The starting design was a 69-residue minibinder that laid two helices against a helical surface of its target, the methyl-accepting chemotaxis protein (aspartate sensor receptor) of Brevibacillus centrosporus. All structures and outcomes described here were computed, and none was tested by experiment.

Target sequence: MKNDMDELFSQIGAMLHAGSQMEQVTKTGYQHIDDLNALITRFATTYTGLDQRMTGLRDQSNSIGRAVMLIQSIAKQTKLLAMNAAIEAARAGASGRGFAVVADEVTKLATESEQATIEITKMMEGVQKETLQVTEERAKRGNSSSKA

Starting binder: MSEKRSFEELAEELEEIAEQLRETIRSMRDLSEGQGDDVPETARNLREQLEQMLKQFEEIIEVLREVIS

Predicted structure:
Amino acid sequence: MKNDMDELFSQIGAMLHAGSQMEQVTKTGYQHIDDLNALITRFATTYTGLDQRMTGLRDQSNSIGRAVMLIQSIAKQTKLLAMNAAIEAARAGASGRGFAVVADEVTKLATESEQATIEITKMMEGVQKETLQVTEERAKRGNSSSKA
Amino acid sequence: MSEKRSFEELAEELEEIAEQLRETIRSMRDLSEGQGDDVPETARNLREQLEQMLKQFEEIIEVLREVIS
Repeated sequence: MKNDMDELFSQIGAMLHAGSQMEQVTKTGYQHIDDLNALITRFATTYTGLDQRMTGLRDQSNSIGRAVMLIQSIAKQTKLLAMNAAIEAARAGASGRGFAVVADEVTKLATESEQATIEITKMMEGVQKETLQVTEERAKRGNSSSKA
Repeated sequence: MSEKRSFEELAEELEEIAEQLRETIRSMRDLSEGQGDDVPETARNLREQLEQMLKQFEEIIEVLREVIS
């Protein structure tokens, strides 16, 4: 009778301790779920930010491409106009001398501008190649192929 | 990283060309002001072409600086 009562109280104490431990494990489990949800939200935000940056980079690349094409067209026209300006300056004699010097400078700048567009084009080709690689890597990870 | 440094080097090169364009445009404007209404049409057309070219270089430089930042 007495030993049976002591064993019963001992069993009740063990059950209360186990219940308290289960509550603690449950609380920790909910914290891990909250941490996972926060991580998922950060990943979603990161991917959205990357997508916006890739779109912006594409738009900037297109803007540079248009500007390069305009510079190339303008440079070709500018060389022709500079030749005509040099001829007109020569016909004006002394009154045209200052403008003849400027016409020569303009021809040089148009040539340098064309050379610069070649360098810009090379850079943009590199950017487009890198952008394509990033886009392909993002698609692979979105399809879970990168997790294997 | 290496592409960011390449953008900086290109941006500096384009700034030098843009500055040369500005100087040449300024010289043409000063020369035109000295002659008044006697400015040849060819001179006016050249200045306008350089101003258009400068605008395009400035646009490219602005985009490159945005990418660097």

The binder's first helix used F7, L10 and L14 to cover a hydrophobic patch formed by target I120, M123 and V127, and continued past target L109, V102 and F99. Its second helix set L46, M53, F57 and I60 against a strip of aliphatic target residues, including A67, I71, I74 and L81. Every mutation below was in the binder, and each mutant was made from and compared with the running best, initially the starting design.

## Q20→F + L31→F

On the first helix, Q20 lay against target L109 and L31 against target F99. With both turned into phenylalanine, predicted affinity fell sharply. The model could not place the mutant reliably. One or both rigid rings may have been too bulky, even beside hydrophobic partners.

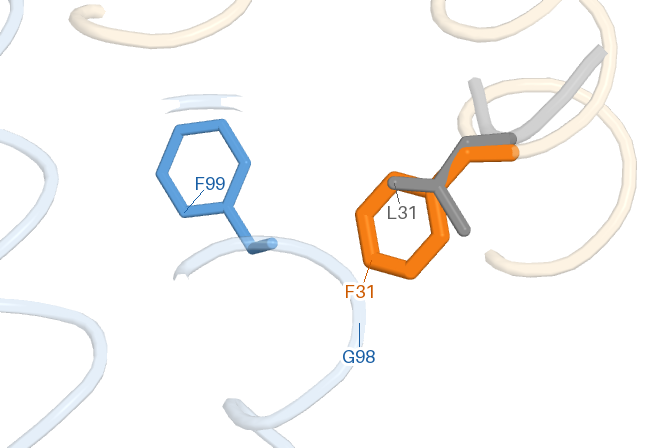
L31→F beside target G98 and F99, with the old side chain gray, the new one orange and target residues blue. Dashes in these pictures mark polar contacts in a single prediction; the discussion ignores those that don't recur across predictions.

## Q56→D

Q56, on the second helix, stretched across target A67, L70 and I71. The aspartate mutant was predicted to bind far more weakly, and its position on the target was uncertain. Aspartate is shorter than glutamine and charged, so it probably covered less of this nonpolar patch while costing more to remove from water.

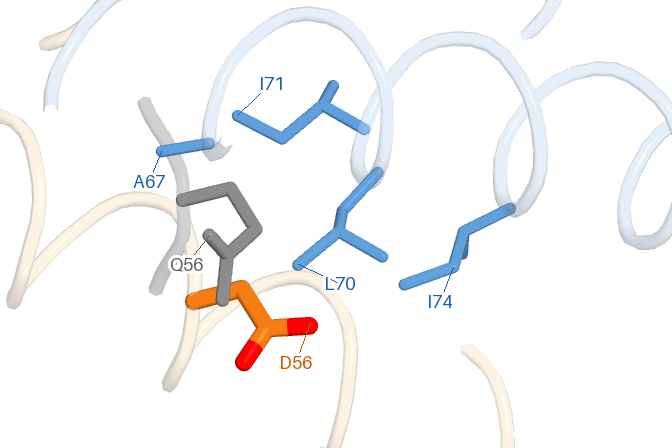
Q56→D with target A67, L70, I71 and I74.

## Q35→Y + F57→Y

Q35, at the end of the first helix, grazed target S95, while F57 on the second sat among target I71, S113 and A116. Computed binding went down steeply. Y35 hydrogen-bonded to the backbone of target S95 and Y57 to target S113, but Y57 lost target A116 and binder M53 lost target I71. The new hydrogen bonds may not have repaid the disturbed packing, though neither mutation was tested alone.

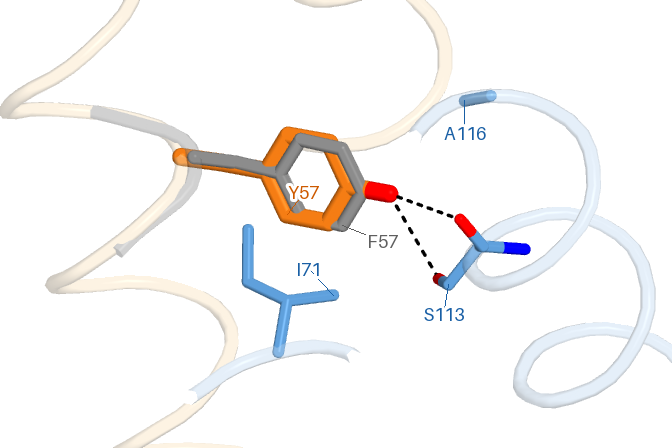
F57→Y with target I71, S113 and A116.

## L46→E

L46, early in the second helix, nestled among target L81, A82 and V106. Glutamate here brought a large decrease in predicted affinity. E46 kept the first two contacts and hydrogen-bonded to the backbone of target A82, but no longer reached V106. Burying a charge in a hydrophobic pocket was the likely cost.

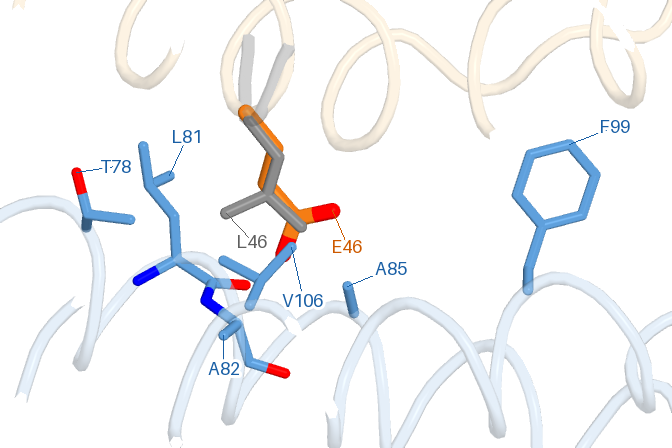
L46→E among target T78, L81, A82, A85, F99 and V106.

## T42→I + L46→F

T42 touched target A85 and hydrogen-bonded to target E88, one turn from L46 in its pocket. This mutant was predicted to bind more weakly. F46 added contacts with target T78, A85 and F99, while I42 gave up the hydrogen bond and met F99, which binder A43 no longer touched. Crowding or the missing hydroxyl could have outweighed the extra hydrophobic contact.

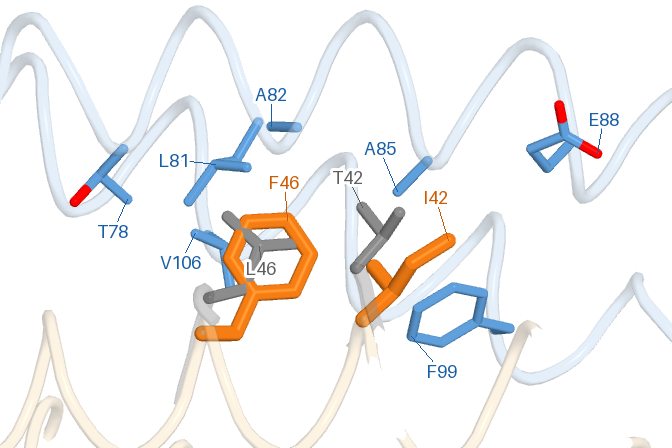
T42→I + L46→F with target L81, A82, A85, E88, F99 and V106.

## E13→K

E13, on the first helix, had no lasting contact with the target. Predicted affinity rose when it became lysine. K13 lay along target E119 and formed a salt bridge with it, so the gain probably came from exchanging a like charge for a complementary one. This mutant became the running best, and K13 was carried forward.

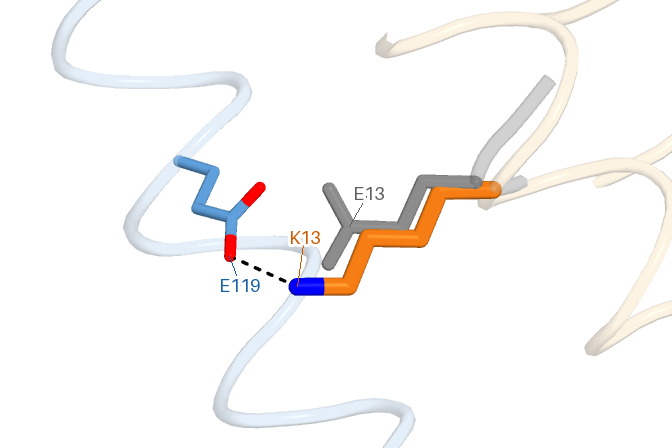
E13→K beside target E119.

## L64→Y

L64, late in the second helix, rested against target M123. With tyrosine in its place, computed binding went down substantially. Y64 only brushed target I64 and M123. Binder M53 lost target I71, while binder Q35 and P40 met target F99. Such distant changes suggest that the larger ring fitted poorly and shifted the binder.

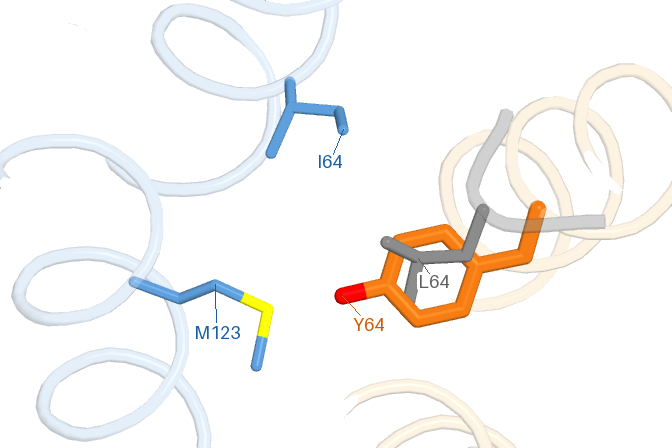
L64→Y with target I64 and M123.

## E66→D

Near the binder's C-terminus, E66 hydrogen-bonded to target Q60. Shortening it to aspartate left predicted affinity about the same. D66 made only marginal contact with that glutamine, and binder L46 picked up target T78. The hydrogen bond was probably worth little, as is common where water competes. The mutation was not kept.

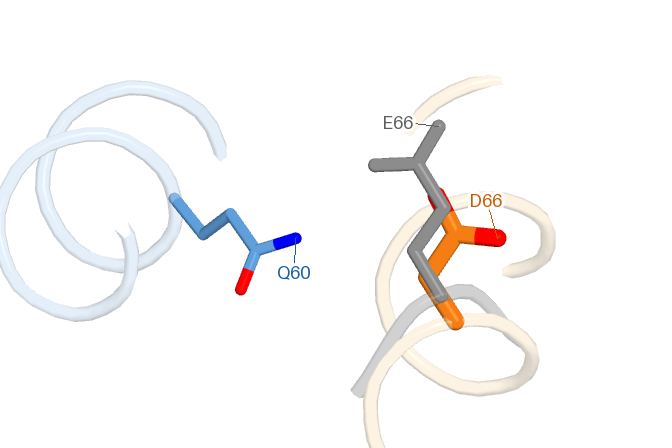
E66→D beside target Q60.

## Q35→Y + I60→S

In the running best, Q35 hydrogen-bonded to the backbone of target S95, and I60 on the second helix bridged target A67 and I120. Predicted affinity decreased greatly, and no dependable binding arrangement emerged. Serine could have left a polar cavity in the hydrophobic interface, but Q35→Y had already appeared in another large predicted loss and may have contributed.

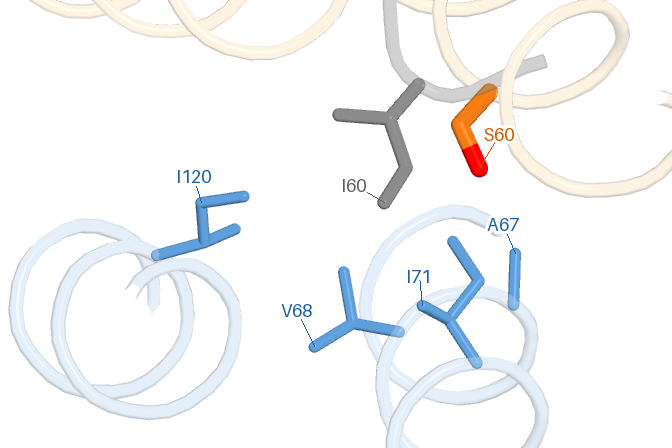
I60→S with target A67, V68, I71 and I120.

## L14→V

L14, on the first helix, leaned on target I120. Computed binding hardly moved with valine, and leucine stayed. V14 still reached target I120, suggesting that a smaller aliphatic side chain sufficed. Elsewhere, binder L10 gained target E119, L31 lost target F99, and T42 lost its hydrogen bond to target E88, so that bond did not appear essential.

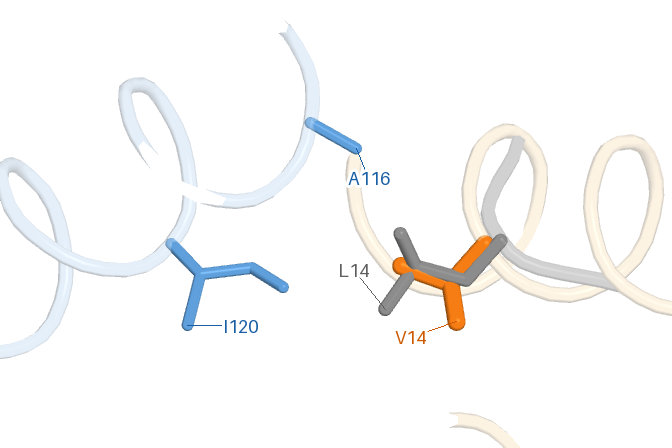
L14→V with target A116 and I120.

## A18→V

A18, midway along the first helix, made no consistent contact with the target. The valine mutant was predicted to bind about as tightly as the running best. V18 also stayed clear of the target, which likely explains the indifference, and it was not retained.

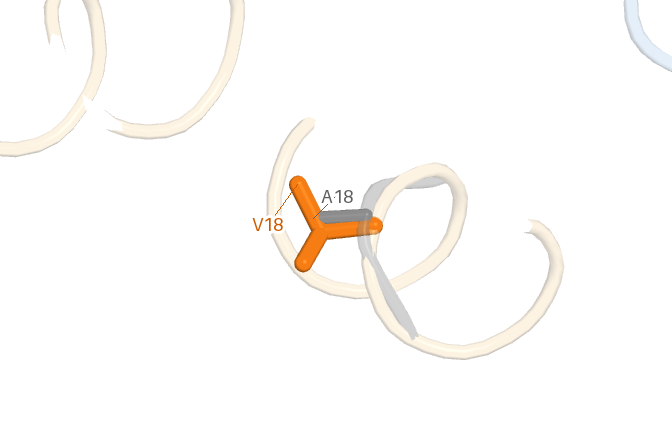
A18→V, with no target residue near enough to be drawn.

## L21→M + V67→M

L21 on the first helix only skimmed target L109, as V67 at the end of the second did target Q60. Predicted affinity increased. M21 settled against target L109, and M67 reached both target Q60 and V127, although binder L31, L50 and L64 lost their contacts with target F99, V106 and M123, respectively. Long, flexible methionines plausibly filled gaps, but their separate contributions were unknown. Both joined K13 in the new running best.

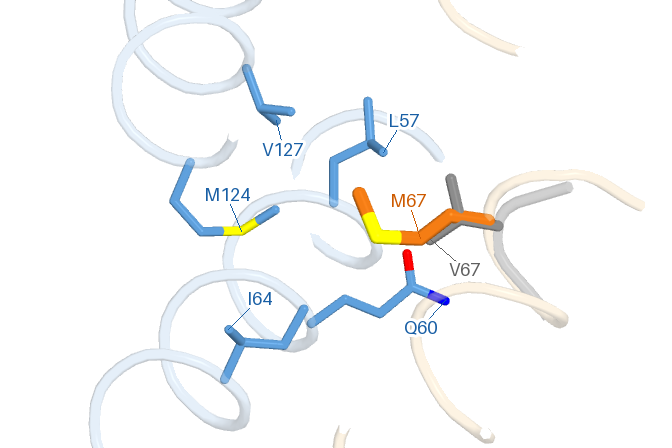
V67→M with target L57, Q60, I64, M124 and V127.

## S6→H

S6, near the start of the first helix, had a glancing contact with target M123. Histidine made no appreciable difference to predicted affinity. H6 engaged that methionine just as lightly, so its extra bulk apparently went unused. Serine remained.

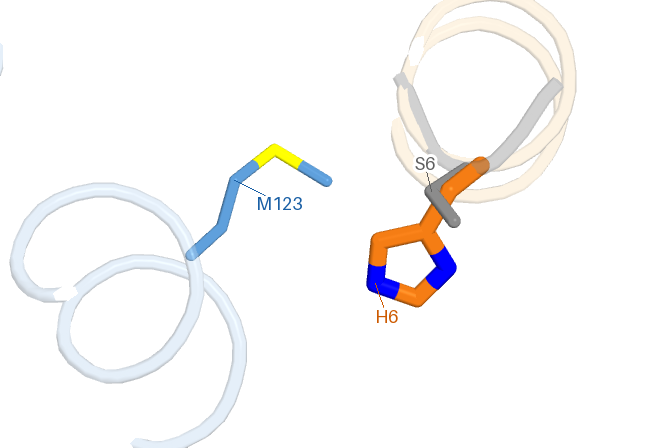
S6→H beside target M123.

## Q49→D + L64→Y

On the second helix, Q49 lay against target I74 and hydrogen-bonded to target Q77, while L64 now touched target I64. Computed binding went down. D49 kept both partners and added a hydrogen bond to target T78, but Y64 had no stable contact, and binder M53 again lost target I71. Tyrosine was the likelier cause, given its earlier result alone, while the effect of aspartate remained unclear.

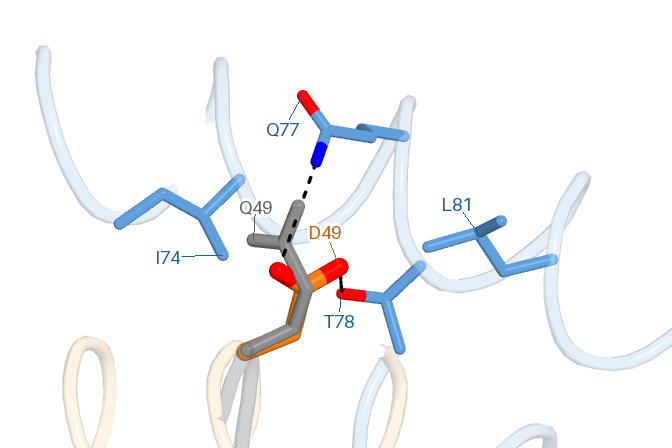
Q49→D with target I74, Q77, T78 and L81.

## S6→E + Q20→R

S6 sat at the fringe of target M123, and Q20 lay against target L109. Predicted affinity was essentially unchanged, and neither mutation was carried forward. E6 remained peripheral, whereas R20 kept the leucine contact and formed salt bridges with target E105 and E112. The contacts did not explain why these bridges brought no net gain.

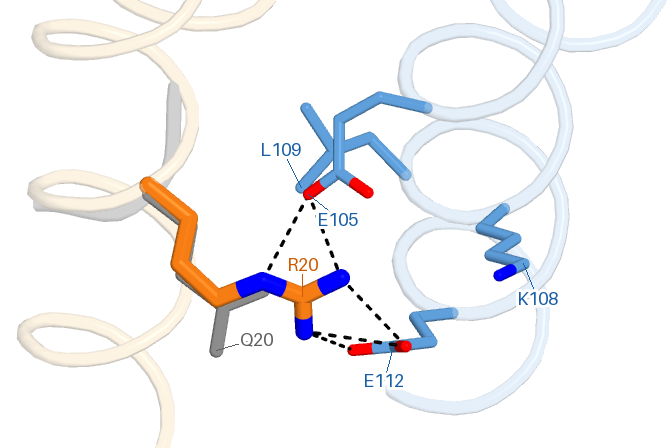
Q20→R with target E105, K108, L109 and E112.

## V39→R

V39, in the loop between the binder's helices, had no persistent target contact. The arginine mutant was predicted to bind much more weakly and could not be positioned with confidence. The contacts offered no explanation, though a long, charged side chain might have disturbed the turn between the helices.

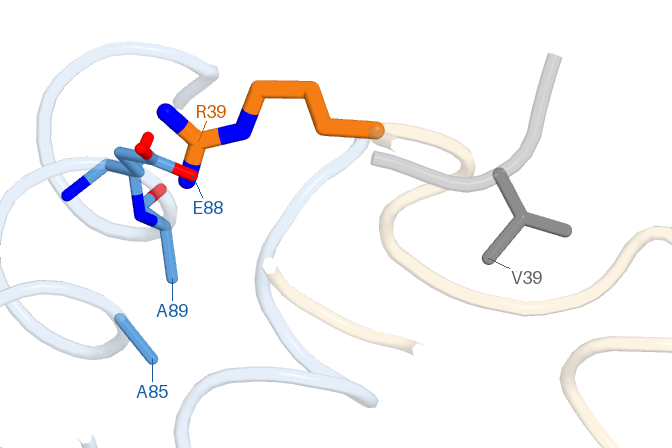
V39→R laid onto the earlier design's pose, with target A85, E88 and A89.

## What the predictions favored

The best design overall carried E13→K + L21→M + V67→M. It was predicted to bind far more tightly than the starting design, with a confidently modelled interface.

Final binder: MSEKRSFEELAEKLEEIAEQMRETIRSMRDLSEGQGDDVPETARNLREQLEQMLKQFEEIIEVLREMIS

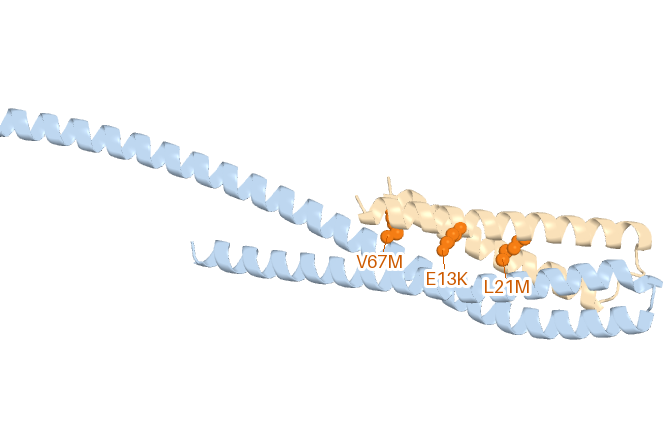
The final complex, with the target pale blue, the binder pale orange and the side chains that differ from the start as orange spheres.

The predictions favored a largely hydrophobic interface with closely fitting side chains. Binder L46, M53, F57 and I60 carried its center, with F7 and L10 covering the patch around target M123 and either leucine or valine serving at position 14. Uncharged glutamine suited position 56, and leucine suited 46 and 64. The gains came from lysine at 13, opposite target E119, and from methionines at 21 and 67 together, reaching target L109 and V127.

The changes to avoid were acidic side chains against nonpolar target surface at 46 and 56, tyrosine at 64, and arginine at loop position 39. New aromatic residues at 20, 31, 35, 46 and 57, and serine at 60, were suspect too, although they were tried only in pairs. Extra hydrogen bonds or salt bridges did not guarantee higher predicted affinity, so the predictions favored preserving the hydrophobic fit first and adding complementary contacts around it.